This notebook follows a minibinder, a small designed protein, against a Stress responsive protein from Bacteroidota; the sequence shown may be only one domain of it. The site poses a mixed chemical problem. Greasy target residues (Val75, Pro77, Val83, Val84, Ile86, and Val6 and Ile93 on strands) lie among charged ones: Lys68, Lys72, Arg87 and Arg90 are positive, Asp71 and Glu81 negative. A binder must cover the first group while answering the charges of the second.

Nothing here is measured in a laboratory: the structures are computed, and each effect is called from a structure prediction model's own score for the interface.

Target: MIRHIVMFKLKQEYSAEEKAKYAAEIKEKLVMLPAKIPVIKKYEVGLDVLQTDRSYDIVLIAEFEDIKALDKYTVHPDHQEAVVLIRKHRNEIAVLDYKF

Starting binder, the first parent: QRRRRRRNFDFDEDADDDEILDYLYEPYDLFKDYMEEEGYGEEAREALEEFKYLLDNGEDAVEEPMMYFRKLARMLGLYI

In silico complex, binder last:
Amino acid sequence: MIRHIVMFKLKQEYSAEEKAKYAAEIKEKLVMLPAKIPVIKKYEVGLDVLQTDRSYDIVLIAEFEDIKALDKYTVHPDHQEAVVLIRKHRNEIAVLDYKF
Amino acid sequence: QRRRRRRNFDFDEDADDDEILDYLYEPYDLFKDYMEEEGYGEEAREALEEFKYLLDNGEDAVEEPMMYFRKLARMLGLYI
């Protein structure tokens, strides 16, 4: 199994209201993916609640059977649509993939 | 002769290497568009060119094109 973890910070110039709006929009887009992308085994999207200087704004946690399944997810057209939306609003991204 | 894959093509768990290779033209176009908008450096441009070459002229194996896909996705901040 592969666990895929991604965290995003939204653009620094966004107001708190703008960050909340765009984070909700991004979450809505991402949570629709498991129904469209069969290789996804587990999938969770979380929004940060503490909003400290060190906090990211959004986390995605997903599980895949292997690296080939993760590759199929990554290239999937519906995933690429979500990537376009996220790239528009994100300032930073951190990614971790580990075997378990 | 189709050079671009349709959007919204259903990609199942059993997709073979030929299906994956056909799909990779969509991410190629996406990476190209982003690089044109933001002006990425020579390393990214060279990787994009090699990615296109492998899609156009490579064998039916998916491994090398997927290596360049992952490299480009990381460089462009699109590995999500």
């Amino acid at each position: 199994m592969i666990r895929h973890i991604v965290m995003f910070k939204l653009k620094q110039e966004y107001s708190a209201e703008e960050k909340a709006k765009y984070a909700a929009e991004i979450k809505e887009k991402l949570v629709m993916l498991p129904a469209k992308i069969p290789v996804i085994k587990k999938y969770e999207v979380g929004l940060d609640v503490l909003q400290t200087d060190r906090s990211y704004d959004i986390v995605l946690i997903a599980e895949f059977e292997d690296i080939k399944a993760l590759d199929k997810y990554t290239v999937h057209p519906d995933h690429q649509e979500a990537v376009v939306l996220i790239r528009k609003h994100r300032n930073e991204i951190a990614v971790l993939d580990y075997k378990f | 002769q189709r050079r671009r894959r349709r959007r919204n093509f259903d990609f199942d768990e059993d997709a073979d290497d030929d299906e994956i290779l056909d799909y990779l033209y969509e991410p190629y176009d996406l990476f190209k568009d982003y690089m044109e908008e933001e002006g990425y450096g020579e390393e990214a441009r060279e990787a994009l060119e090699e990615f296109k070459y492998l899609l156009d002229n490579g064998e039916d194996a998916v491994e090398e094109p997927m290596m360049y896909f992952r490299k480009l996705a990381r460089m462009l901040g699109l590995y999500i």

## Trial 1

Binding to the target is assessed for the Glu38→Asp, Tyr40→Glu, Met66→Tyr, Leu76→Glu variant; it is predicted to bind less strongly than the parent, which stays. In the parent, Glu38 on helix 1 forms a salt bridge with target Arg87, helix 3's Met66 lies against Asp71 and Val75, and Leu76 bonds to Arg90 through its backbone. Tyr40, in a loop, has no steady contact. The variant's pose is too uncertain to read. Asp38 keeps the charge but is shorter, so it may reach Arg87 less well; the four mutations are not separated.

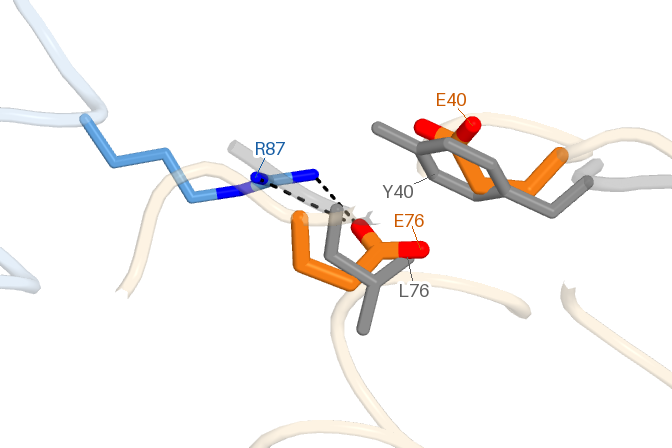
Leu76→Glu and Tyr40→Glu near target Arg87, with the old side chains gray, the new ones orange and the target blue. Only one of the repeated predictions is pictured each time, with dashes for its possible hydrogen bonds; the text counts only contacts that most of the models share.

## Trial 2

The complex formed by the target and the binder bearing Tyr34→Ile and Pro65→Ala is, by prediction, likely no different from the parent's. The parent is kept. Position 34, on helix 1, rests against target Arg87 with either side chain. Position 65, on helix 3, has no steady contact before or after. Ile20 loses its packing on Lys72, at no visible predicted cost. Apparently the contact with Arg87 does not require an aromatic ring.

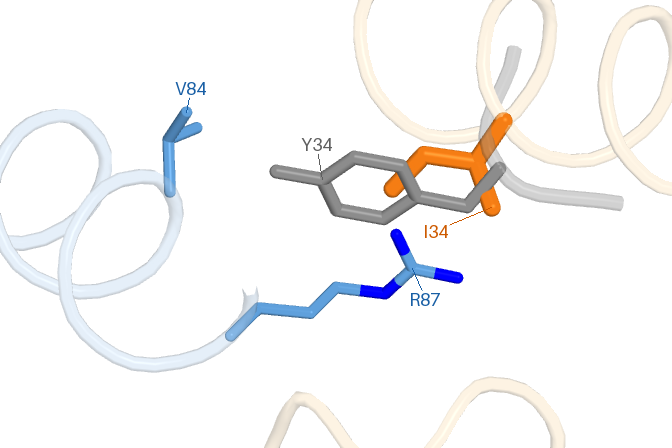
Tyr34→Ile beside target Val84 and Arg87.

## Trial 3

Mutation: Asn8→Arg with Ile80→Phe | predicted binding call: unchanged relative to the parent, which stays. Ile80, at the binder's end, sits among target Phe8, Val83, Ile86 and Ile93, with backbone hydrogen bonds to Tyr73 and His79. Phe80 holds Val83, Ile86, Ile93 and the His79 bond, swapping Phe8 for Val6 and His79 packing. Position 8 has no steady contact either way. A larger greasy side chain seems to be accommodated here.

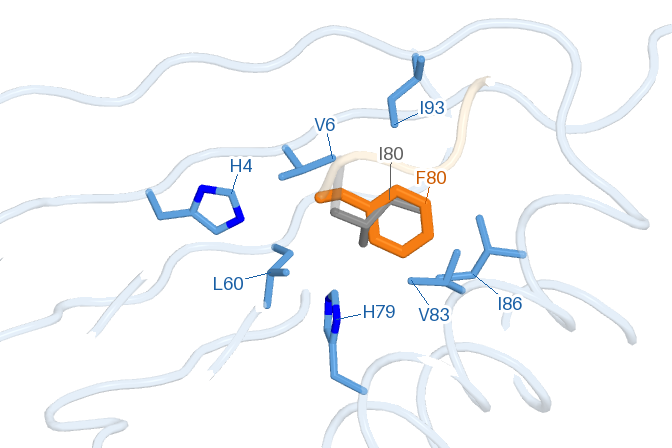
Ile80→Phe among target residues including Val6, His79, Val83, Ile86 and Ile93.

## Trial 4

Grafting Phe11→Leu, Glu13→Ile, Ala15→Asp and Phe69→Gly onto the parent is predicted to loosen its grip on the target. The parent stays. There, Phe11 covers Lys72 and Val75, Glu13 bonds to Lys72 through its backbone, Ala15 grazes Lys72, and Phe69 on helix 3 covers Thr74 and Val75. No trustworthy pose shows what replaces these contacts. Gly69 has no side chain to cover Val75, a plausible part of the loss, but the mutations are not isolated.

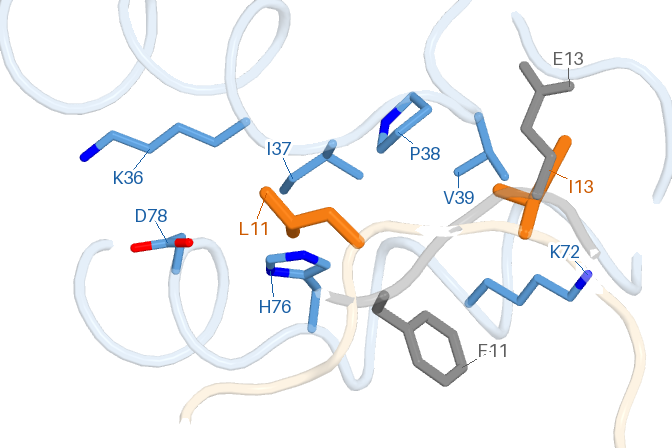
Phe11→Leu and Glu13→Ile, laid onto the earlier design's pose, near target residues including Lys72 and His76.

## Trial 5

As far as predicted binding to the target goes, Pro27→Val with Tyr34→Ile is strongly beneficial, and both mutations pass into the new parent. On helix 1, Pro27 only grazes Val75, while Val27 lightly touches Val75, Pro77 and Gln80. Ile34 makes light contact with Val84 and Arg87. Glu19 now packs on Lys72, Glu26 on Pro77 and Phe69 on Gln80, though Leu30 loses Val84 and Ile80 its bond to His79. Replacing proline may let the helix settle better against the target. Tyr34→Ile was neutral in trial 2, which hints that Val27 matters, without proving it.

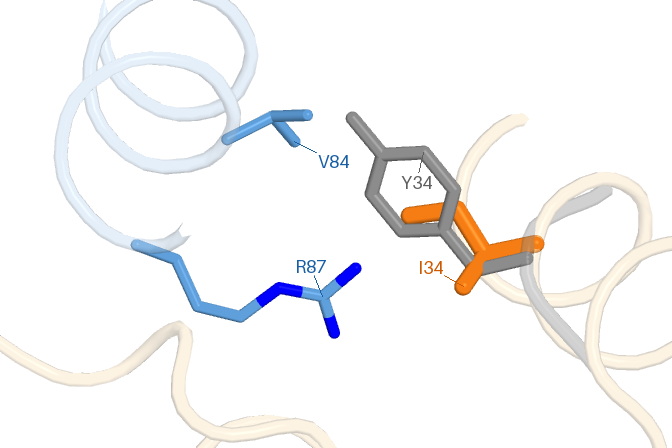
Tyr34→Ile near target Val84 and Arg87, with the old binder laid onto the new pose.

## Trial 6

The Glu13→Ile, Glu19→Gln, Leu24→Phe, Ile80→Leu variant is assessed for binding to the target; the prediction is weaker binding than the parent's, so the parent stays. On helix 1, Glu19 packs on and forms a salt bridge with Lys72; neutral Gln19 only grazes it. Ile13 loses Glu13's light touch on Lys68. Phe24 still covers Val75, and Leu80 still covers Val83 and Ile93, adding Phe8. Losing the charge pairing at Lys72 is a likely contributor, though not an isolated one.

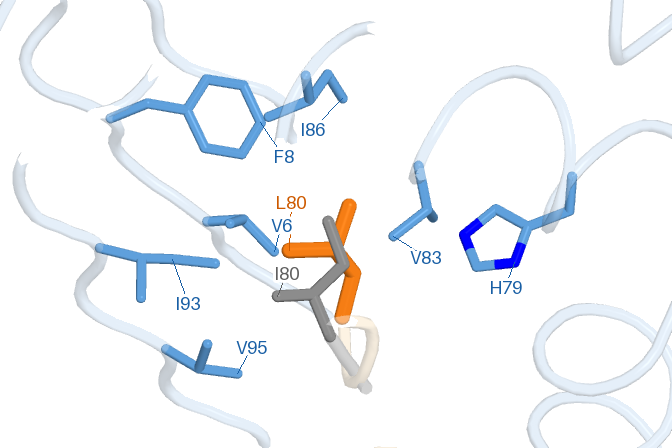
Ile80→Leu among target residues including Val6, Phe8, Val83 and Ile93.

## Trial 7

With Ile20→Met and Tyr53→Asp, the complex of target and binder is likely tighter than the parent's, by prediction. Both mutations are carried forward. On helix 1, Ile20 packs on Lys68 and Lys72; Met20 keeps Lys72 and reaches greasy Val75. Position 53, on helix 2, has no steady contact in either form. Asp16 trades packing on the two lysines for a salt bridge with Lys68, and Val27 now packs on Val75. Methionine's long, flexible side chain probably helps it span lysine and valine.

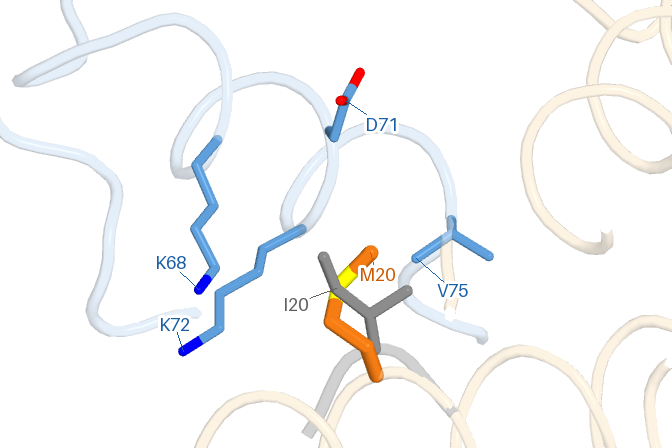
Ile20→Met near target Lys68, Asp71, Lys72 and Val75.

## Trial 8

Mutation: Tyr23→Thr with Met66→Asn | predicted binding call: much weakened relative to the parent, which is retained. Tyr23 on helix 1 covers Val75, His76 and Pro77, and Met66 covers Asp71 and Val75. The model gives the variant no reliable placement, so the new contacts are unknown. Asn66 puts a polar group where a greasy one met Val75, a plausible cost; the share due to Thr23 cannot be told.

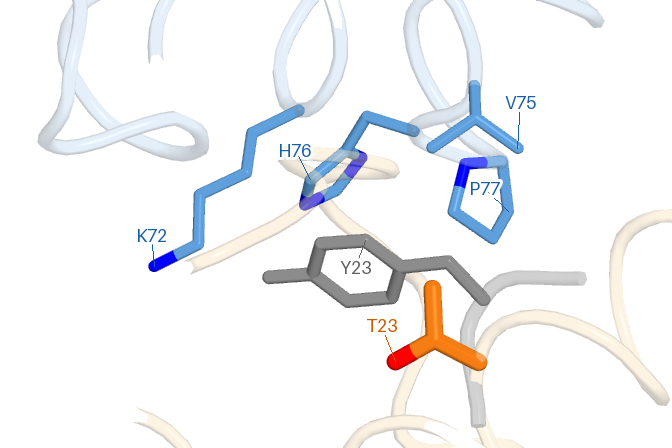
Tyr23→Thr, laid onto the earlier design's pose, near target Lys72, Val75, His76 and Pro77.

## Trial 9

Grafting Asp16→Glu and Ile80→Gln onto the parent leaves its predicted grip on the target about unchanged. The parent stays. Asp16 forms salt bridges with Lys68 and Lys72, while Glu16 only grazes them. Gln80 keeps Val83 and Ile93, gives up Val6, and gains a hydrogen bond to Arg90. That polar bond may offset some of the lost greasy contact.

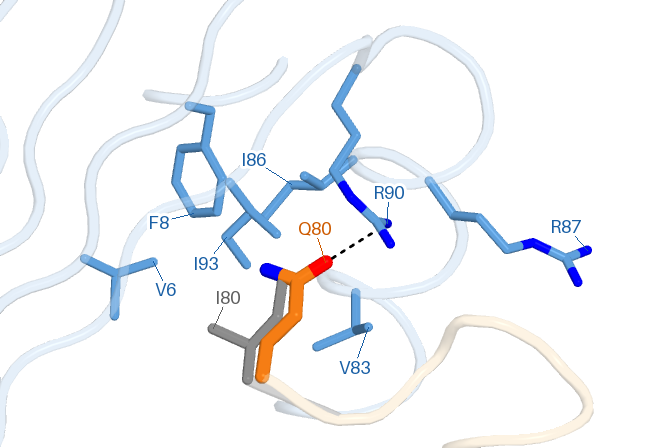
Ile80→Gln among target residues including Val6, Val83, Arg90 and Ile93.

## Trial 10

For predicted binding to the target, Met20→Ile with Val27→Pro is strongly detrimental, and the parent is kept. Ile20 holds Lys72 but loses Val75; Pro27 loses both Val75 and Gln80. The whole pose shifts: salt bridges from Asp16 and Glu19 to the target's lysines vanish, while Phe11 gains Val75 and His76, and Glu13 pairs with Lys41. Proline restricts the helix backbone, which may feed the shift, but both positions change together.

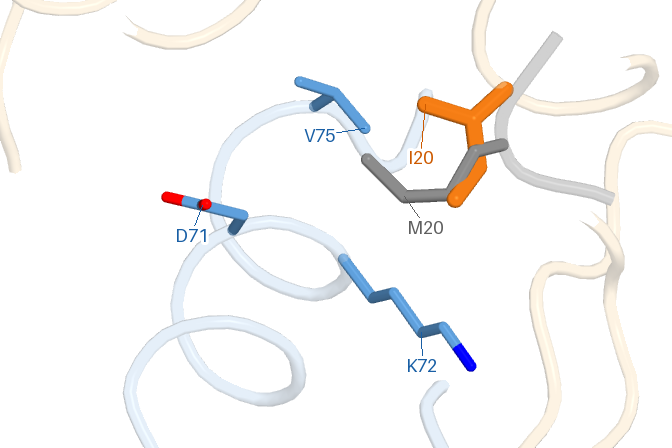
Met20→Ile near target Asp71, Lys72 and Val75.

## Trial 11

Assessed for binding to the target, the Leu24→Lys, Leu76→Met variant is predicted to bind far less strongly than the parent, which stays. Leu24, on helix 1, packs on Val75; Leu76, on helix 3, now bonds to Arg87 through its backbone. The variant has no dependable pose. Lys24 would set a positive charge against greasy Val75, in a region already rich in lysine, so it is the likelier culprit.

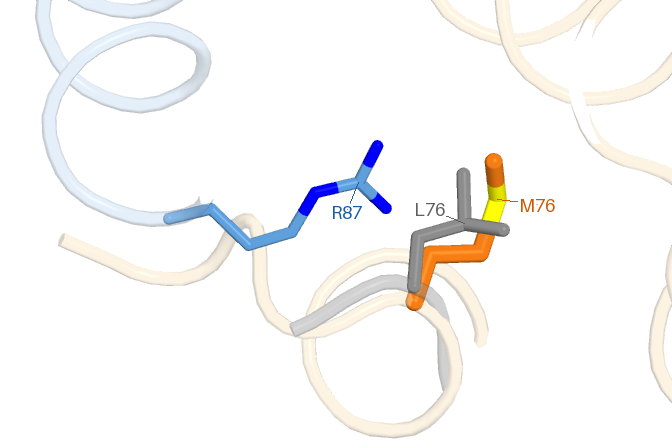
Leu76→Met, laid onto the earlier design's pose, near target Arg87.

## Trial 12

The target's complex with the binder bearing Glu38→Arg and Ile80→Val is likely much looser than the parent's, by prediction. The parent stays. Glu38's salt bridge with Arg87 disappears, and Arg38 makes no steady contact. Val80 still covers Val6, Val83 and Ile93. Tyr40 and the backbone of Leu76 lose their hydrogen bonds to Arg87, and Leu78's backbone loses Gln80. Like charges at Arg38 and Arg87 probably repel, which would fit these losses.

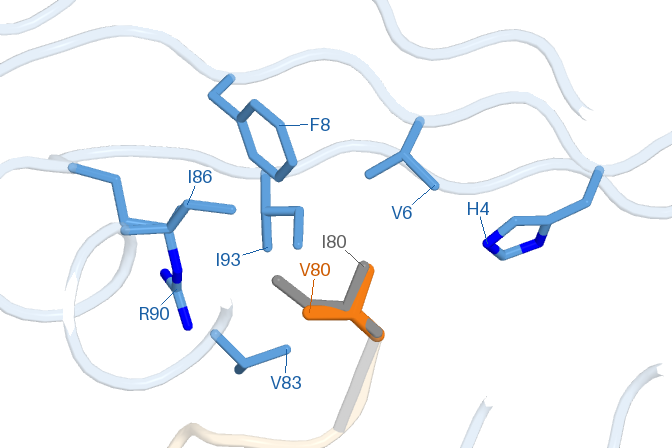
Ile80→Val among target residues including Val6, Val83, Arg90 and Ile93.

## Trial 13

Mutation: Leu24→Gly with Ile80→Val | predicted binding call: greatly weakened relative to the parent, which remains. Leu24 covers Val75, and Ile80 covers Val6, Val83 and Ile93. What the variant does instead cannot be read, for want of a believable pose. Val80 kept its contacts in trial 12, so suspicion falls on Gly24, which has no side chain to cover Val75.

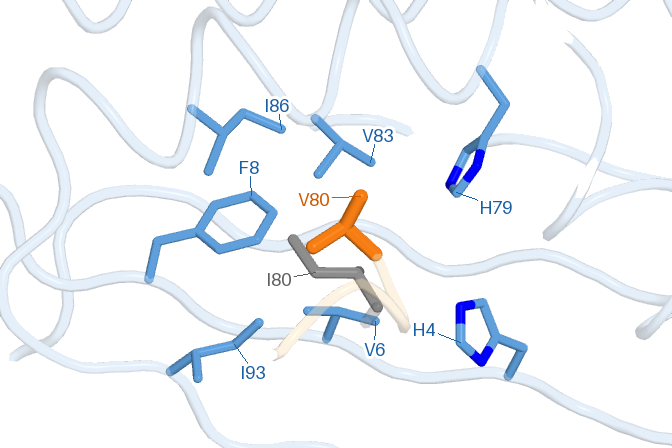
Ile80→Val among target residues including Val6, His79, Val83 and Ile93.

## Trial 14

Grafting Glu26→Tyr and Leu76→Phe onto the parent is predicted to loosen its grip on the target, so the parent stays. Tyr26 packs on Pro77 as Glu26 does, and Phe76 keeps the backbone bond to Arg87. The changes lie elsewhere: Leu24 leaves Val75 and Leu78's backbone loses Gln80, while Ile80's backbone gains His79. The bulkier rings may disturb their neighbors, but this is only a guess.

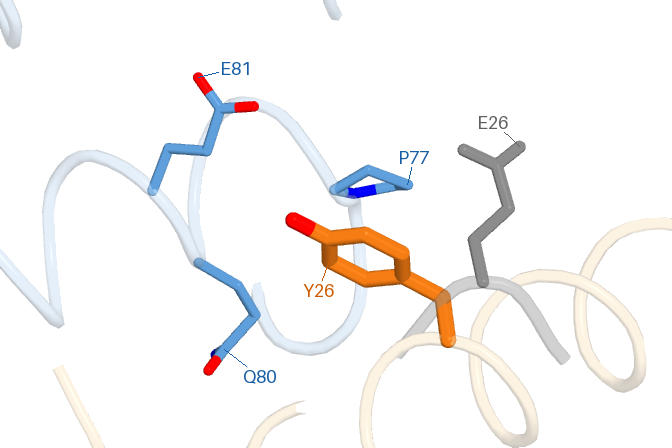
Glu26→Tyr near target Pro77, Gln80 and Glu81.

## Trial 15

As far as predicted binding to the target goes, Tyr23→Asp, Leu30→Ile, Tyr40→Trp and Ala47→Leu together are beneficial, and all four are carried forward. Asp23 keeps Val75 and Pro77 but drops His76. Ile30 packs on Glu81 instead of Gln80, Trp40 only grazes Arg87 where Tyr40 had a hydrogen bond, and position 47 has no steady contact. Asp16 gains packing on Lys72 but loses its salt bridge with Lys68; Met20 and Val27 lose Val75. These contacts do not explain the gain.

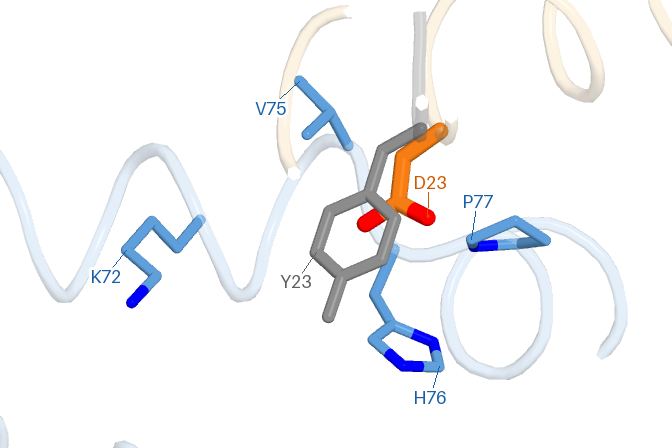
Tyr23→Asp near target Lys72, Val75, His76 and Pro77.

## Trial 16

The variant assessed for binding to the target carries Ile34→Asp and Ile80→Glu; it is predicted to bind far less strongly than the parent, which stays. Asp34 gains a salt bridge with Arg87, but Glu38 loses its own. Glu80 loses all of Ile80's steady contacts with Val6, Val83 and Ile93. A negative charge is poorly suited to that greasy patch, a likely though unisolated reason.

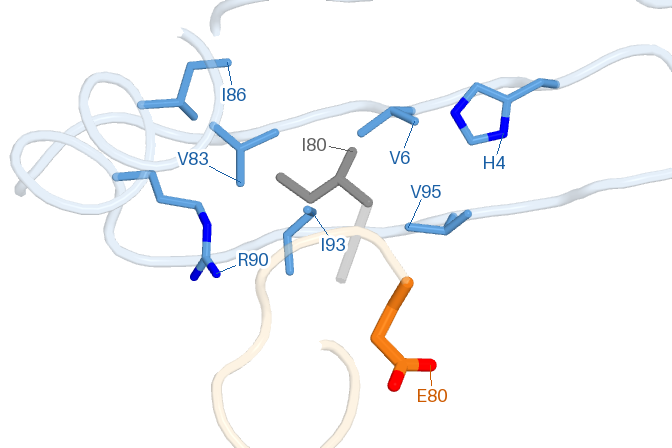
Ile80→Glu among target residues including Val6, Val83, Ile86 and Ile93.

## Trial 17

The complex formed by the target and the binder bearing Leu24→Met and Asn57→Arg is likely tighter than the parent's, by prediction, and both mutations are kept. Met24 covers Val75 as Leu24 did; position 57, on helix 2, has no steady contact. Met20 regains Val75, Val27 packs on Pro77, and Met66 adds Thr74. Flexible Met24 may let its neighbors fit more closely, though Arg57's share is unknown.

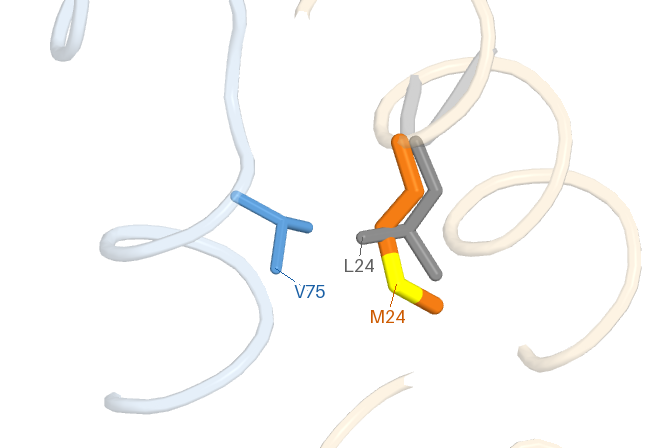
Leu24→Met near target Val75.

## The best design

The trial 17 variant is the overall best, predicted to bind far better than the starting binder.

Final binder: QRRRRRRNFDFDEDADDDEMLDDMYEVYDIFKDIMEEEGWGEEARELLEEFKDLLDRGEDAVEEPMMYFRKLARMLGLYI

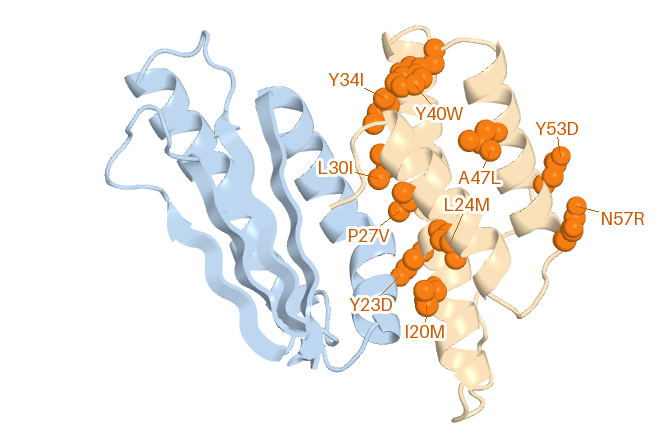
The whole final complex, with the target pale blue, the binder pale orange and the side chains that differ from the start as orange spheres.

## What this target wants

The predictions favor a greasy center around Val75 and Pro77, covered by helix 1 and helix 3. Position 24 wants an uncharged, greasy side chain: Met fares best, while the Lys and Gly variants do badly in company with other mutations. Met also suits position 20, and Val27 looks preferable to proline. Met66 and Phe69 are best left alone, since every variant changing them is predicted to be weaker, though never in isolation. Position 23 is less clear: Asp appears in a better design and Thr in a much worse one.

Around that center, charge matters. Acids at 16, 17 and 19 can answer Lys68 and Lys72, and Arg70 pairs with Asp71. Glu38 faces Arg87, and both replacements, Asp and Arg, come with weaker predicted binding.

At the binder's end, position 80 favors a side chain that fits among Val6, Val83 and Ile93. Ile is the safe choice, Phe and Gln appear tolerated, and Glu is best avoided. Position 76 bonds through its backbone, yet every variant changing Leu76 fares worse, always alongside other mutations, so it too is best kept.